An antibody Fv against a BrnT family toxin

The target is a bacterial BrnT family toxin: MRLRYLDWDETIVKHIARHNITPNEVEEAFEGKHLVYKSRDGRYTLLGRSSAGRYLMIAFVVKVGIVHVITSRDMNRAEKKRYQ

The starting Fv, numbered sequentially along each chain, is: VH: QVQLQQSGAELARPGASVKLSCKASGYKNITEDISWVKQRTGQGLEWIGENELFDDETYHNEKFRGKATLTADKSSSTAYVQLSSLTSEDSAVYFCARHQFGIGFKYWGQGTLVTVSA VL: DVLMTQTPLSLPVSLGDQASISCRSSQSLLYSKGNYALEWYLQKPGQSPKLLIYKSSNRLSGVPDRFSGSGSGTDFTLKISRVEAEDLGVYYCFQGLGDTLTFGGGTKLEIK

Predicted structure:
């Protein structure tokens, strides 16, 4: 997969805001050190950190280099262990 | 700090092949793509293609298909471009660059001069 | 492939002048609401290209505020409010949207 840009829609922005996560924090996690792996159904999971150090899990799909976020939340303990 | 270190200048004869390298250091995401860019003396920039490291795929500008073969070694964070069947048209500086997510080619190698002469 | 057309090819200026460089793409570079996959690079003689502007209008950290990018869709402009000697070189626009990534032909900013 090629990761170039992130396309936000208003529905997803509102969805992640329920976890107190902003588009900027998600973009920071993509820009910094991250771990990515394939999930079921053609999805990817990114484990990364915001610039403030927040541990984020991001589920996404990619089409022609454009990322579409499905959801994001704080990492659980197992995810933090895998990221480290 | 992120650095892209390219191999040294190449002098080759027409019909030969050369293999150029670009080693990334200071930052390692498997999702980072390394692009190659050609510039002939006094001319503009041409994107050749890129190594996509996560799925181990390559993407080419169709103009360079068959001319440039892109490979990579994930363990050493090194990308390669092999130029085949060299002609004088291949004499150029070849840059590697990393496309940073959401931004662009923020990091560039120093360039490798290839000179093809009879 | 997305064709990128820059004008002018050469832009002679005096130090302190304003400069304006145009870039037109053969198709829209919109990838998200309000965001365009359009970048501006400066290459000084003997150097690698340097990113100045991304997403059509965002200055990379460390780029002076005399540089500004604008435009939308297929038409984009780079402006330099007061040209300094360090600004001389060749400017390239670039599109990051397609499978094949393409540069404009370049605009040489030089002292007249």
């Amino acid at each position: 997969m090629r990761l170039r840009y992130l396309d936000w829609d208003e529905t997803i922005v509102k969805h992640i805001a329920r976890h107190n996560i902003t588009p900027n924090e998600v973009e920071e996690a993509f820009e910094g050190k991250h771990l990515v792996y394939k999930s079921r159904d053609g999805r990817y999971t990114l484990l990364g950190r915001s610039s403030a150090g927040r541990y984020l899990m991001i589920a996404f799909v990619v089409k022609v280099g454009i990322v579409h976020v499905i959801t994001s939340r704080d990492m659980n303990r197992a995810e933090k262990k895998r990221y480290q | 700090q992120v650095q892209l270190q390219q191999s040294g200048a190449e002098l080759a004869r027409p019909g030969a092949s050369v293999k150029l390298s670009c080693k990334a250091s200071g930052y390692k995401n498997i999702t980072e793509d390394i692009s190659w860019v050609k510039q002939r003396t006094g001319q503009g920039l041409e994107w050749i293609g890129e190594n996509e490291l996560f799925d181990d795929e390559t993407y080419h500008n169709e103009k360079f298909r068959g001319k440039a073969t892109l490979t990579a070694d994930k363990s050493s964070s090194t990308a390669y471009v092999q130029l085949s069947s060299l002609t004088s048209e291949d004499s150029a500086v070849y840059f590697c660059a990393r496309h940073q997510f959401g931004i662009g080619f923020k990091y560039w190698g120093q360039g490798t001069l290839v000179t093809v002469s009879a | 492939d997305v064709l990128m057309t820059q004008t002018p090819l050469s832009l002679p200026v005096s130090l302190g002048d304003q400069a304006s460089i145009s870039c037109r793409s053969s198709q829209s570079l919109l990838y998200s609401k309000g965001n365009y996959a359009l970048e501006w690079y400066l290459q000084k003689p003997g150097q690698s290209p340097k990113l100045l502007i991304y997403k059509s209008s965002n200055r990379l950290s460390g780029v002076p505020d005399r540089f500004s990018g604008s435009g939308s869709g297929t038409d984009f402009t780079l402006k330099i409010s007061r040209v300094e000697a360090e600004d001389l070189g060749v400017y390239y626009c670039f599109q990051g949207l397609g499978d094949t990534l393409t540069f404009g032909g370049g605009t040489k900013l030089e002292i007249k």

All structures and binding effects described here are computed rather than measured.

The first trial changes VH E to M at position 52, F to W at position 54 and D to L at position 55. Predicted binding after these replacements is far weaker. VH F54 lies against target M1, V36, K38 and Y44, whereas tryptophan finds no stable contact. The other replacements remove hydrogen bonds to the target M1 backbone and a salt bridge to K38, so both shape and polarity may contribute.

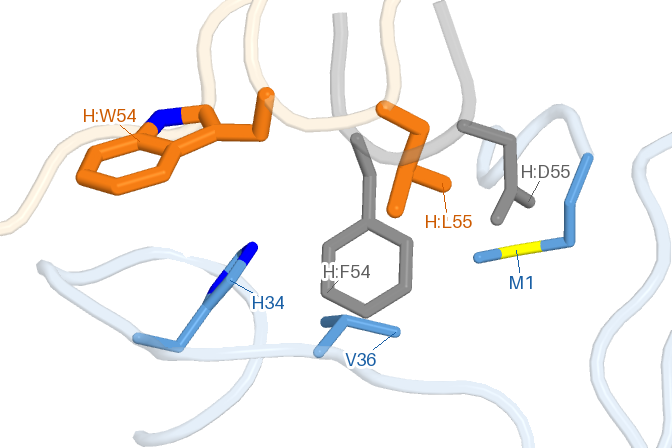
VH F to W at position 54 and D to L at position 55 near target M1, H34 and V36, with the old binder overlaid on the new pose (old side chains gray, new orange, target blue). The close-ups each come from a single predicted structure, whose polar contacts are dashed; the description keeps to bonds found in a majority of the models.

The second trial changes VH N to D at position 29 and H to Y at position 99, and VL Y to K at position 31. Relative to the baseline, still the starting design, these are predicted to strongly disfavor complex formation. Originally, VH N29 hydrogen-bonds to the backbone of target G32 and H34, VH H99 touches target R4, and VL Y31 covers target Y5, L6 and I66. The variant cannot be placed reliably, leaving the cause uncertain.

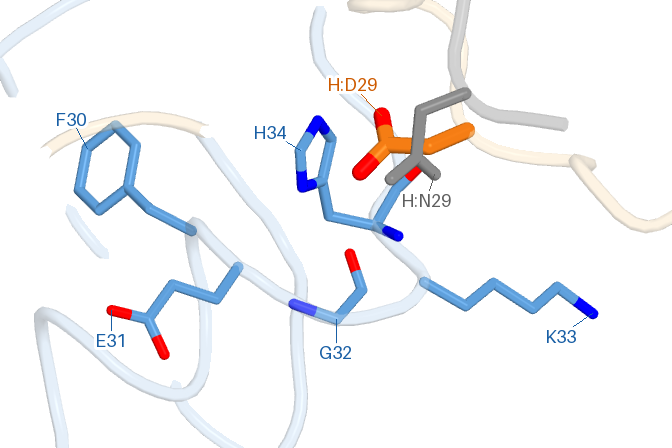
VH N to D at position 29, overlaid on the earlier pose, beside target F30 through H34.

The third trial changes VH F to L at position 101, and VL Y to F at position 31 and L to D at position 101. With these in place, modelled binding falls. VH F101 nestles among target L3, R4, Y5, L6, F30 and V67; leucine no longer reaches V67. VL F31 loses target L6. New salt bridges from VL D101 to target R2 and R4 apparently fail to compensate.

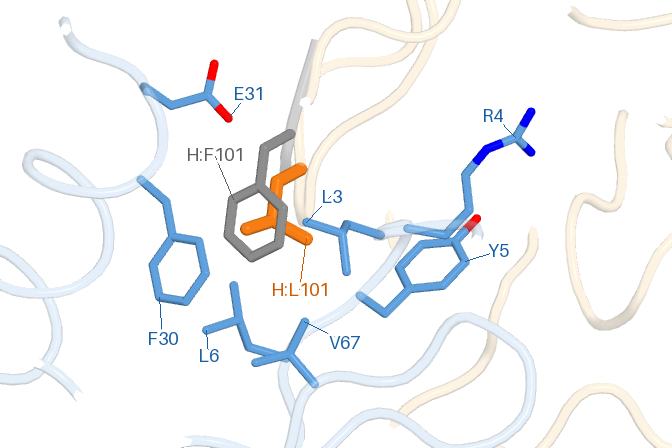
VH F to L at position 101 among target L3, L6, F30 and V67.

The fourth trial changes VH N to H at position 29 and F to Q at position 54, and VL G to E at position 98. Binding afterward is predicted to be weaker. VH H29 trades hydrogen bonds for contact with target K33, and polar VH Q54 leaves the patch around target V36. VL E98 keeps its backbone bond to target R4, which points toward the VH replacements.

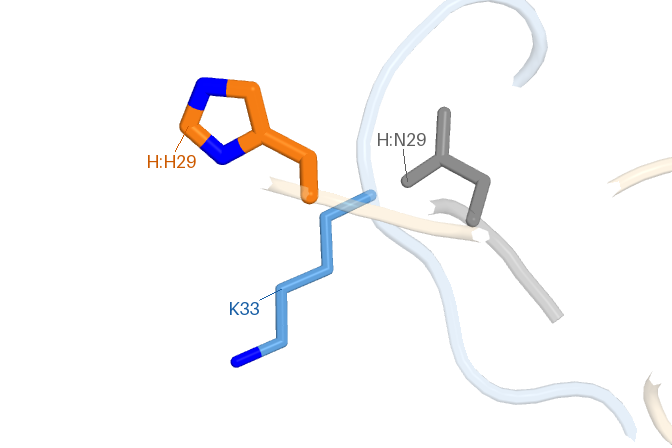
VH N to H at position 29 beside target K33, with the old binder overlaid on the new pose.

The fifth trial changes VH E to Y at position 50, H to W at position 99 and F to W at position 101. Against the baseline, the set seems in the model to greatly disfavor association. VH Y50 forfeits the salt bridge to target R2. VH W99 gains contacts, but VH W101 loses target R4 and Y5, perhaps because the bulky rings compete for room.

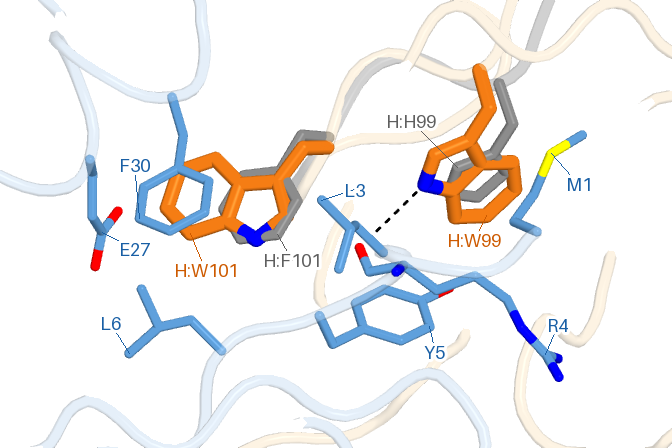
VH H to W at position 99 and F to W at position 101 near target L3 through L6 and F30.

The sixth trial changes VH F to Y at position 54, and VL L to P at position 97 and D to N at position 99. With these in place, predicted binding stays about level. VH Y54 still covers target M1 and V36. VL P97 loses a backbone bond to target R4, and VL N99 exchanges a salt bridge with target R2 for a hydrogen bond, suggesting that this charge is dispensable.

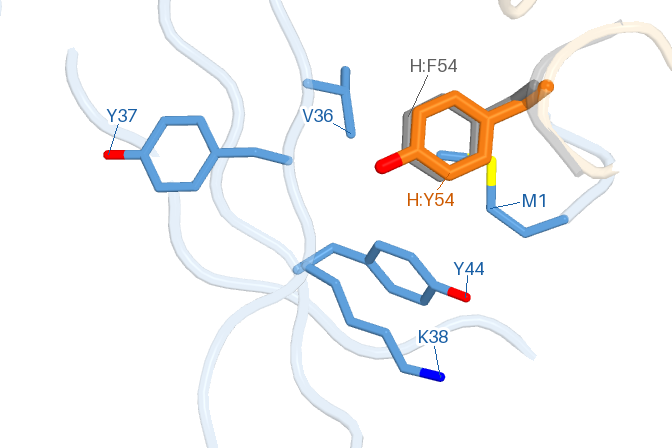
VH F to Y at position 54 near target M1, V36, K38 and Y44.

The seventh trial changes VH H to F at position 99 and G to N at position 102, and VL Y to F at position 31. Predicted binding is stronger, and this becomes the baseline. VH F99 touches target Y5 as well as R4. VH N102 keeps the backbone pairing with target R4 and adds a hydrogen bond to the L6 backbone, while VL F31 preserves the ring's contacts. Fuller engagement of this stretch plausibly outweighs a lost salt bridge between VL K55 and target E27.

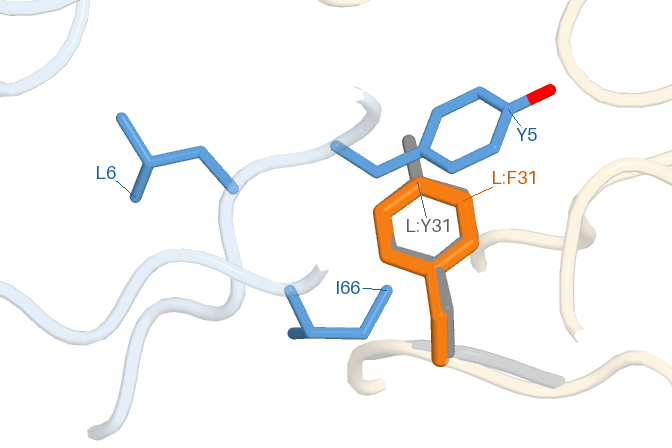
VL Y to F at position 31 beside target Y5, L6 and I66.

The eighth trial changes VH F to G at position 54, F to K at position 99 and N to M at position 102. Relative to the new baseline, these are expected to disfavor complex formation. Glycine vacates the target V36 patch, and lysine only grazes the like-charged target R4. Methionine meets target Y5, L6 and E27 but gives up the hydrogen bond to L6.

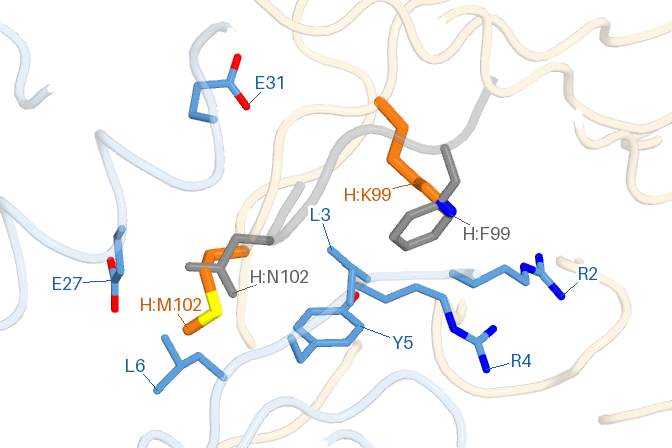
VH F to K at position 99 and N to M at position 102 near target R4, Y5, L6 and E27.

The ninth trial changes VH I to N at position 30 and D to L at position 33, and VL L to Y at position 101. With these in place, computed binding rises, and all three enter the baseline. VH N30 hydrogen-bonds to the target V36 backbone, where isoleucine had no lasting contact, and VH L33 settles against target R2. VL Y101 both contacts and hydrogen-bonds to target R2 and R4; leucine only rested against R4. Tyrosine plausibly suits arginine by offering a flat face and a hydroxyl together.

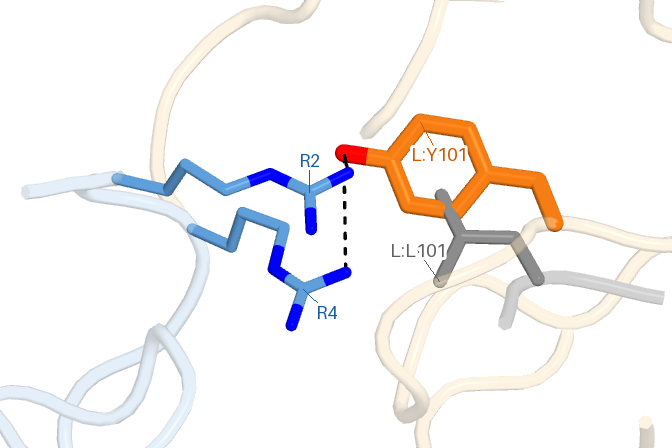
VL L to Y at position 101 beside target R2 and R4.

The tenth trial changes VH L to F at position 53, F to T at position 101 and I to K at position 103. Predicted binding afterward is about the same. VH F53 makes no stable contact. VH T101 covers less surface but hydrogen-bonds to the target L3 backbone, and VH K103 forms a salt bridge with target E31. These polar gains may offset the missing ring.

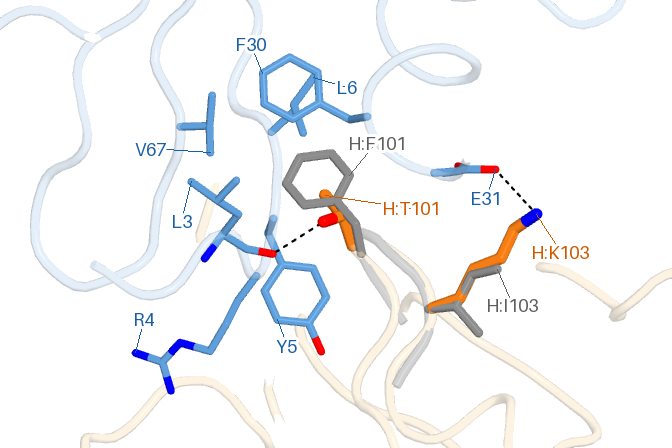
VH F to T at position 101 and I to K at position 103 near target L3, F30 and E31.

The eleventh trial changes VH Y to N at position 27, Y to W at position 59 and F to L at position 101. Compared with the baseline, the modelled complex is less favored. VH N27 abandons target E31 through K33, and VH L101 misses target Y5 and V67. VH W59 still touches target R2, so the other losses are the likelier causes.

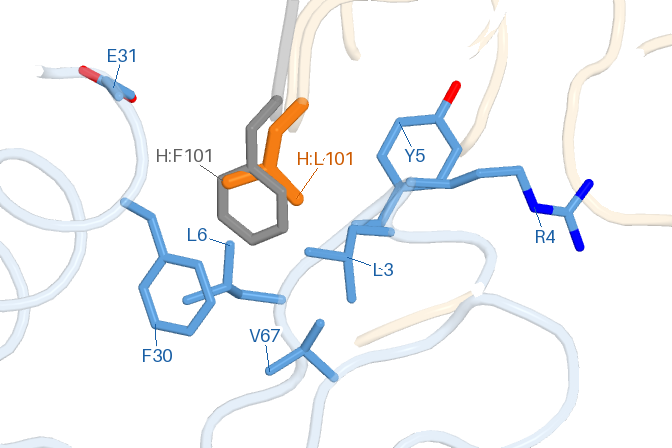
VH F to L at position 101 among target L3, Y5, F30 and V67.

The twelfth trial changes VH N to Y at position 29 and F to E at position 99, and VL F to D at position 31. With these in place, predicted binding falls sharply. VH Y29 loses the hydrogen bonds to target G32 and H34. VH E99 pairs with target R4, but neither acid reproduces the aromatic packing around target Y5, for which charge seems a poor substitute.

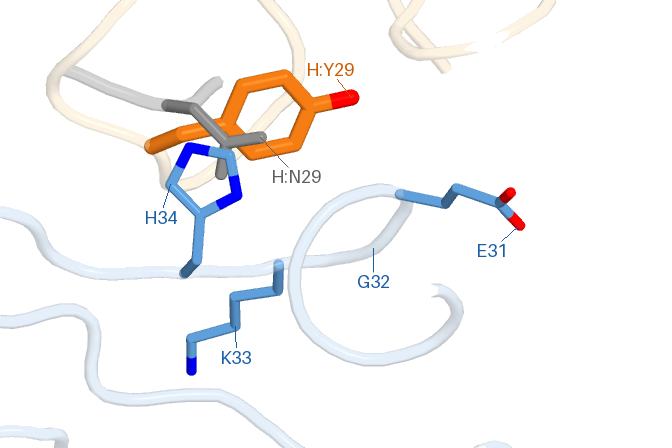
VH N to Y at position 29 beside target E31 through H34.

The thirteenth trial changes VH N to T at position 30, and VL S to A at position 56 and G to S at position 98. Computed binding afterward is weaker. Local contacts do not explain this: VH T30 and VL S98 keep their bonds to target V36 and R4, respectively, and VL A56 has no stable partner. Elsewhere, VH F54 loses target M1 and V36.

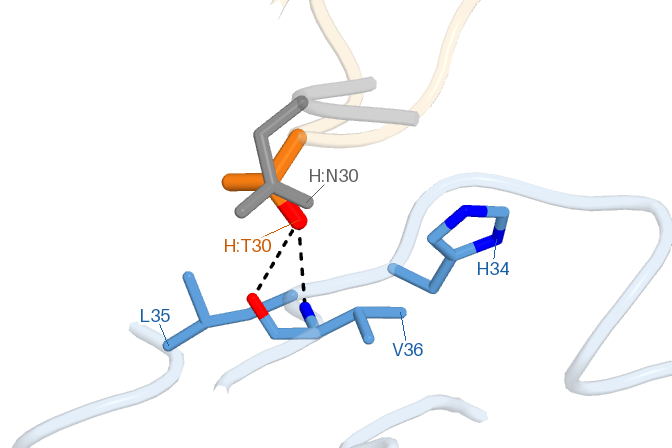
VH N to T at position 30 beside target H34, L35 and V36.

The fourteenth trial changes VH E to D at position 52 and F to L at position 101, and VL G to S at position 96. Relative to the baseline, these are predicted to disfavor association. The shorter VH D52 leaves target M1 for the R2 backbone, and VH L101 again misses target Y5 and V67. A new hydrogen bond from VL S96 to target Y5 appears insufficient.

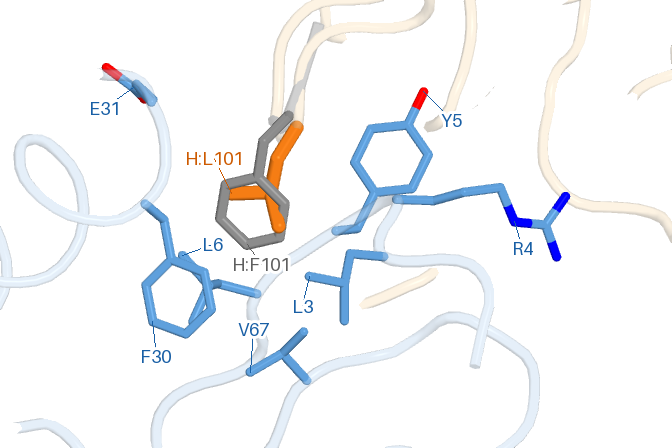
VH F to L at position 101 near target Y5, L6, F30 and V67.

The fifteenth trial changes VH N to T at position 30 and T to I at position 31, and VL G to S at position 98. With these in place, modelled binding falls. VH T30 and VL S98 retain their hydrogen bonds, but VH I31 lacks the hydroxyl that bonded to target H34. VH F54 again slips off target V36, possibly an indirect cost.

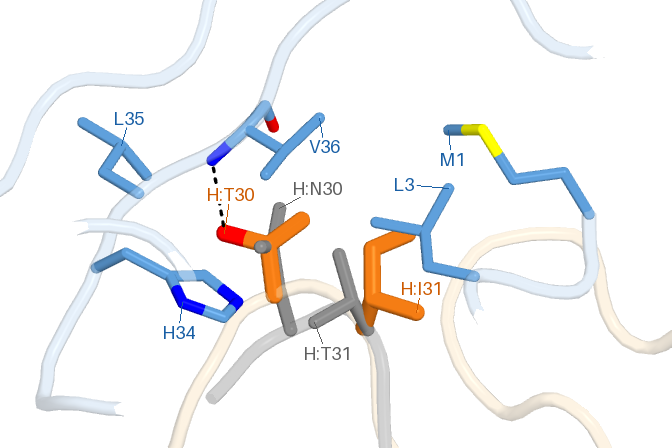
VH N to T at position 30 and T to I at position 31 near target L3, H34 and V36.

The sixteenth trial changes VH Y to F at position 59, and VL G to Q at position 96 and Y to F at position 101. Predicted binding is essentially unchanged. Both rings keep their packing on the target's arginines. Hydrogen bonds from VL positions 97, 98 and 101 disappear, perhaps balanced as target R4 gains the VL Q96 side chain and a salt bridge with VH E50.

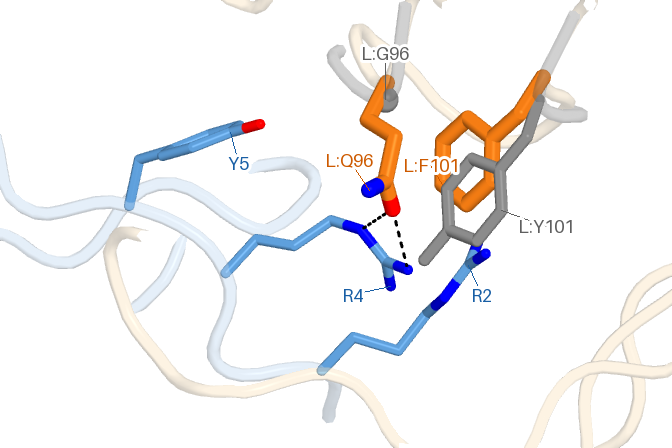
VL G to Q at position 96 and Y to F at position 101 near target R2, R4 and Y5.

The seventeenth trial changes VH N to S at position 29 and E to S at position 52, and VL D to F at position 99. Against the baseline, these seem to leave predicted complex formation largely unaffected. The serines preserve hydrogen bonds to the target backbone at G32, H34 and M1, which may matter more than side-chain length. VL F99 exchanges its predecessor's salt bridge for contact with target V64.

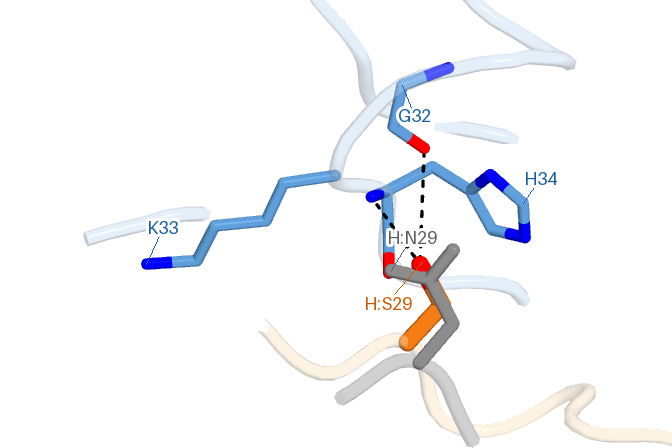
VH N to S at position 29 beside target G32, K33 and H34.

The eighteenth trial changes VH E to W at position 52, and VL L to M at position 97 and Y to Q at position 101. With these in place, expected binding falls. VH W52 loses the hydrogen bond to target M1, VL M97 disengages, and VL Q101 only brushes target R4. A looser hold on the target's N-terminal segment is a likely explanation.

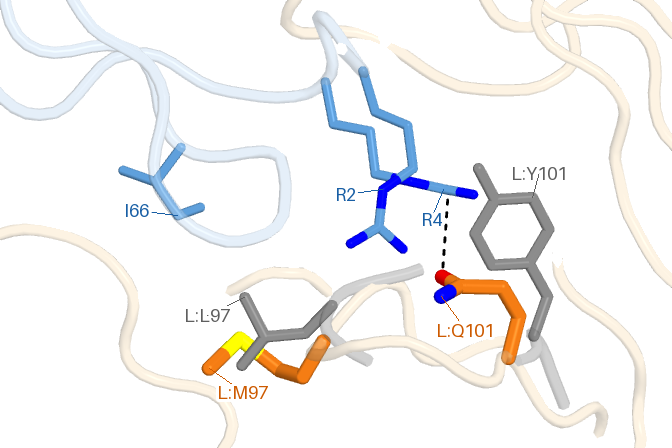
VL L to M at position 97 and Y to Q at position 101 near target R2, R4 and I66.

The best design carries the replacements of the seventh and ninth trials, has a confidently modelled interface, and is predicted to bind far better than the start: VH: QVQLQQSGAELARPGASVKLSCKASGYKNNTELISWVKQRTGQGLEWIGENELFDDETYHNEKFRGKATLTADKSSSTAYVQLSSLTSEDSAVYFCARFQFNIGFKYWGQGTLVTVSA VL: DVLMTQTPLSLPVSLGDQASISCRSSQSLLFSKGNYALEWYLQKPGQSPKLLIYKSSNRLSGVPDRFSGSGSGTDFTLKISRVEAEDLGVYYCFQGLGDTYTFGGGTKLEIK

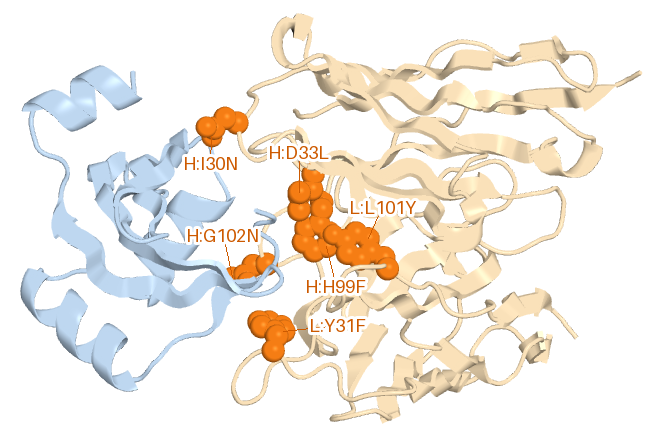
The final complex, with the target pale blue, the binder pale orange and replaced side chains as orange spheres.

The predictions favor a binder that wraps target M1 through L6 in both packing and hydrogen bonds. Phenylalanines at VH 99 and VL 31 cover target Y5, and VH N102 bonds to the adjoining backbone. VH L33, acidic VH E50 and an aromatic VL 101 surround the target's R2 and R4. VH 101 favors phenylalanine against target L3, L6, F30 and V67, although threonine is tolerated alongside VH K103. Along target G32 through V36, the preference is for VH Y27, small neutral hydrogen-bonding residues at VH 29 to 31, particularly VH N30, and phenylalanine or tyrosine at VH 54. VH 52 suits glutamate or serine, which bond to the target M1 backbone.

The predictions discourage charges at VH 99 and VL 31, leucine or tryptophan at VH 101, large rings at VH 29 and 52, and anything that draws VH 54 away from target V36. Because every trial combines replacements, these preferences for single positions remain inferences.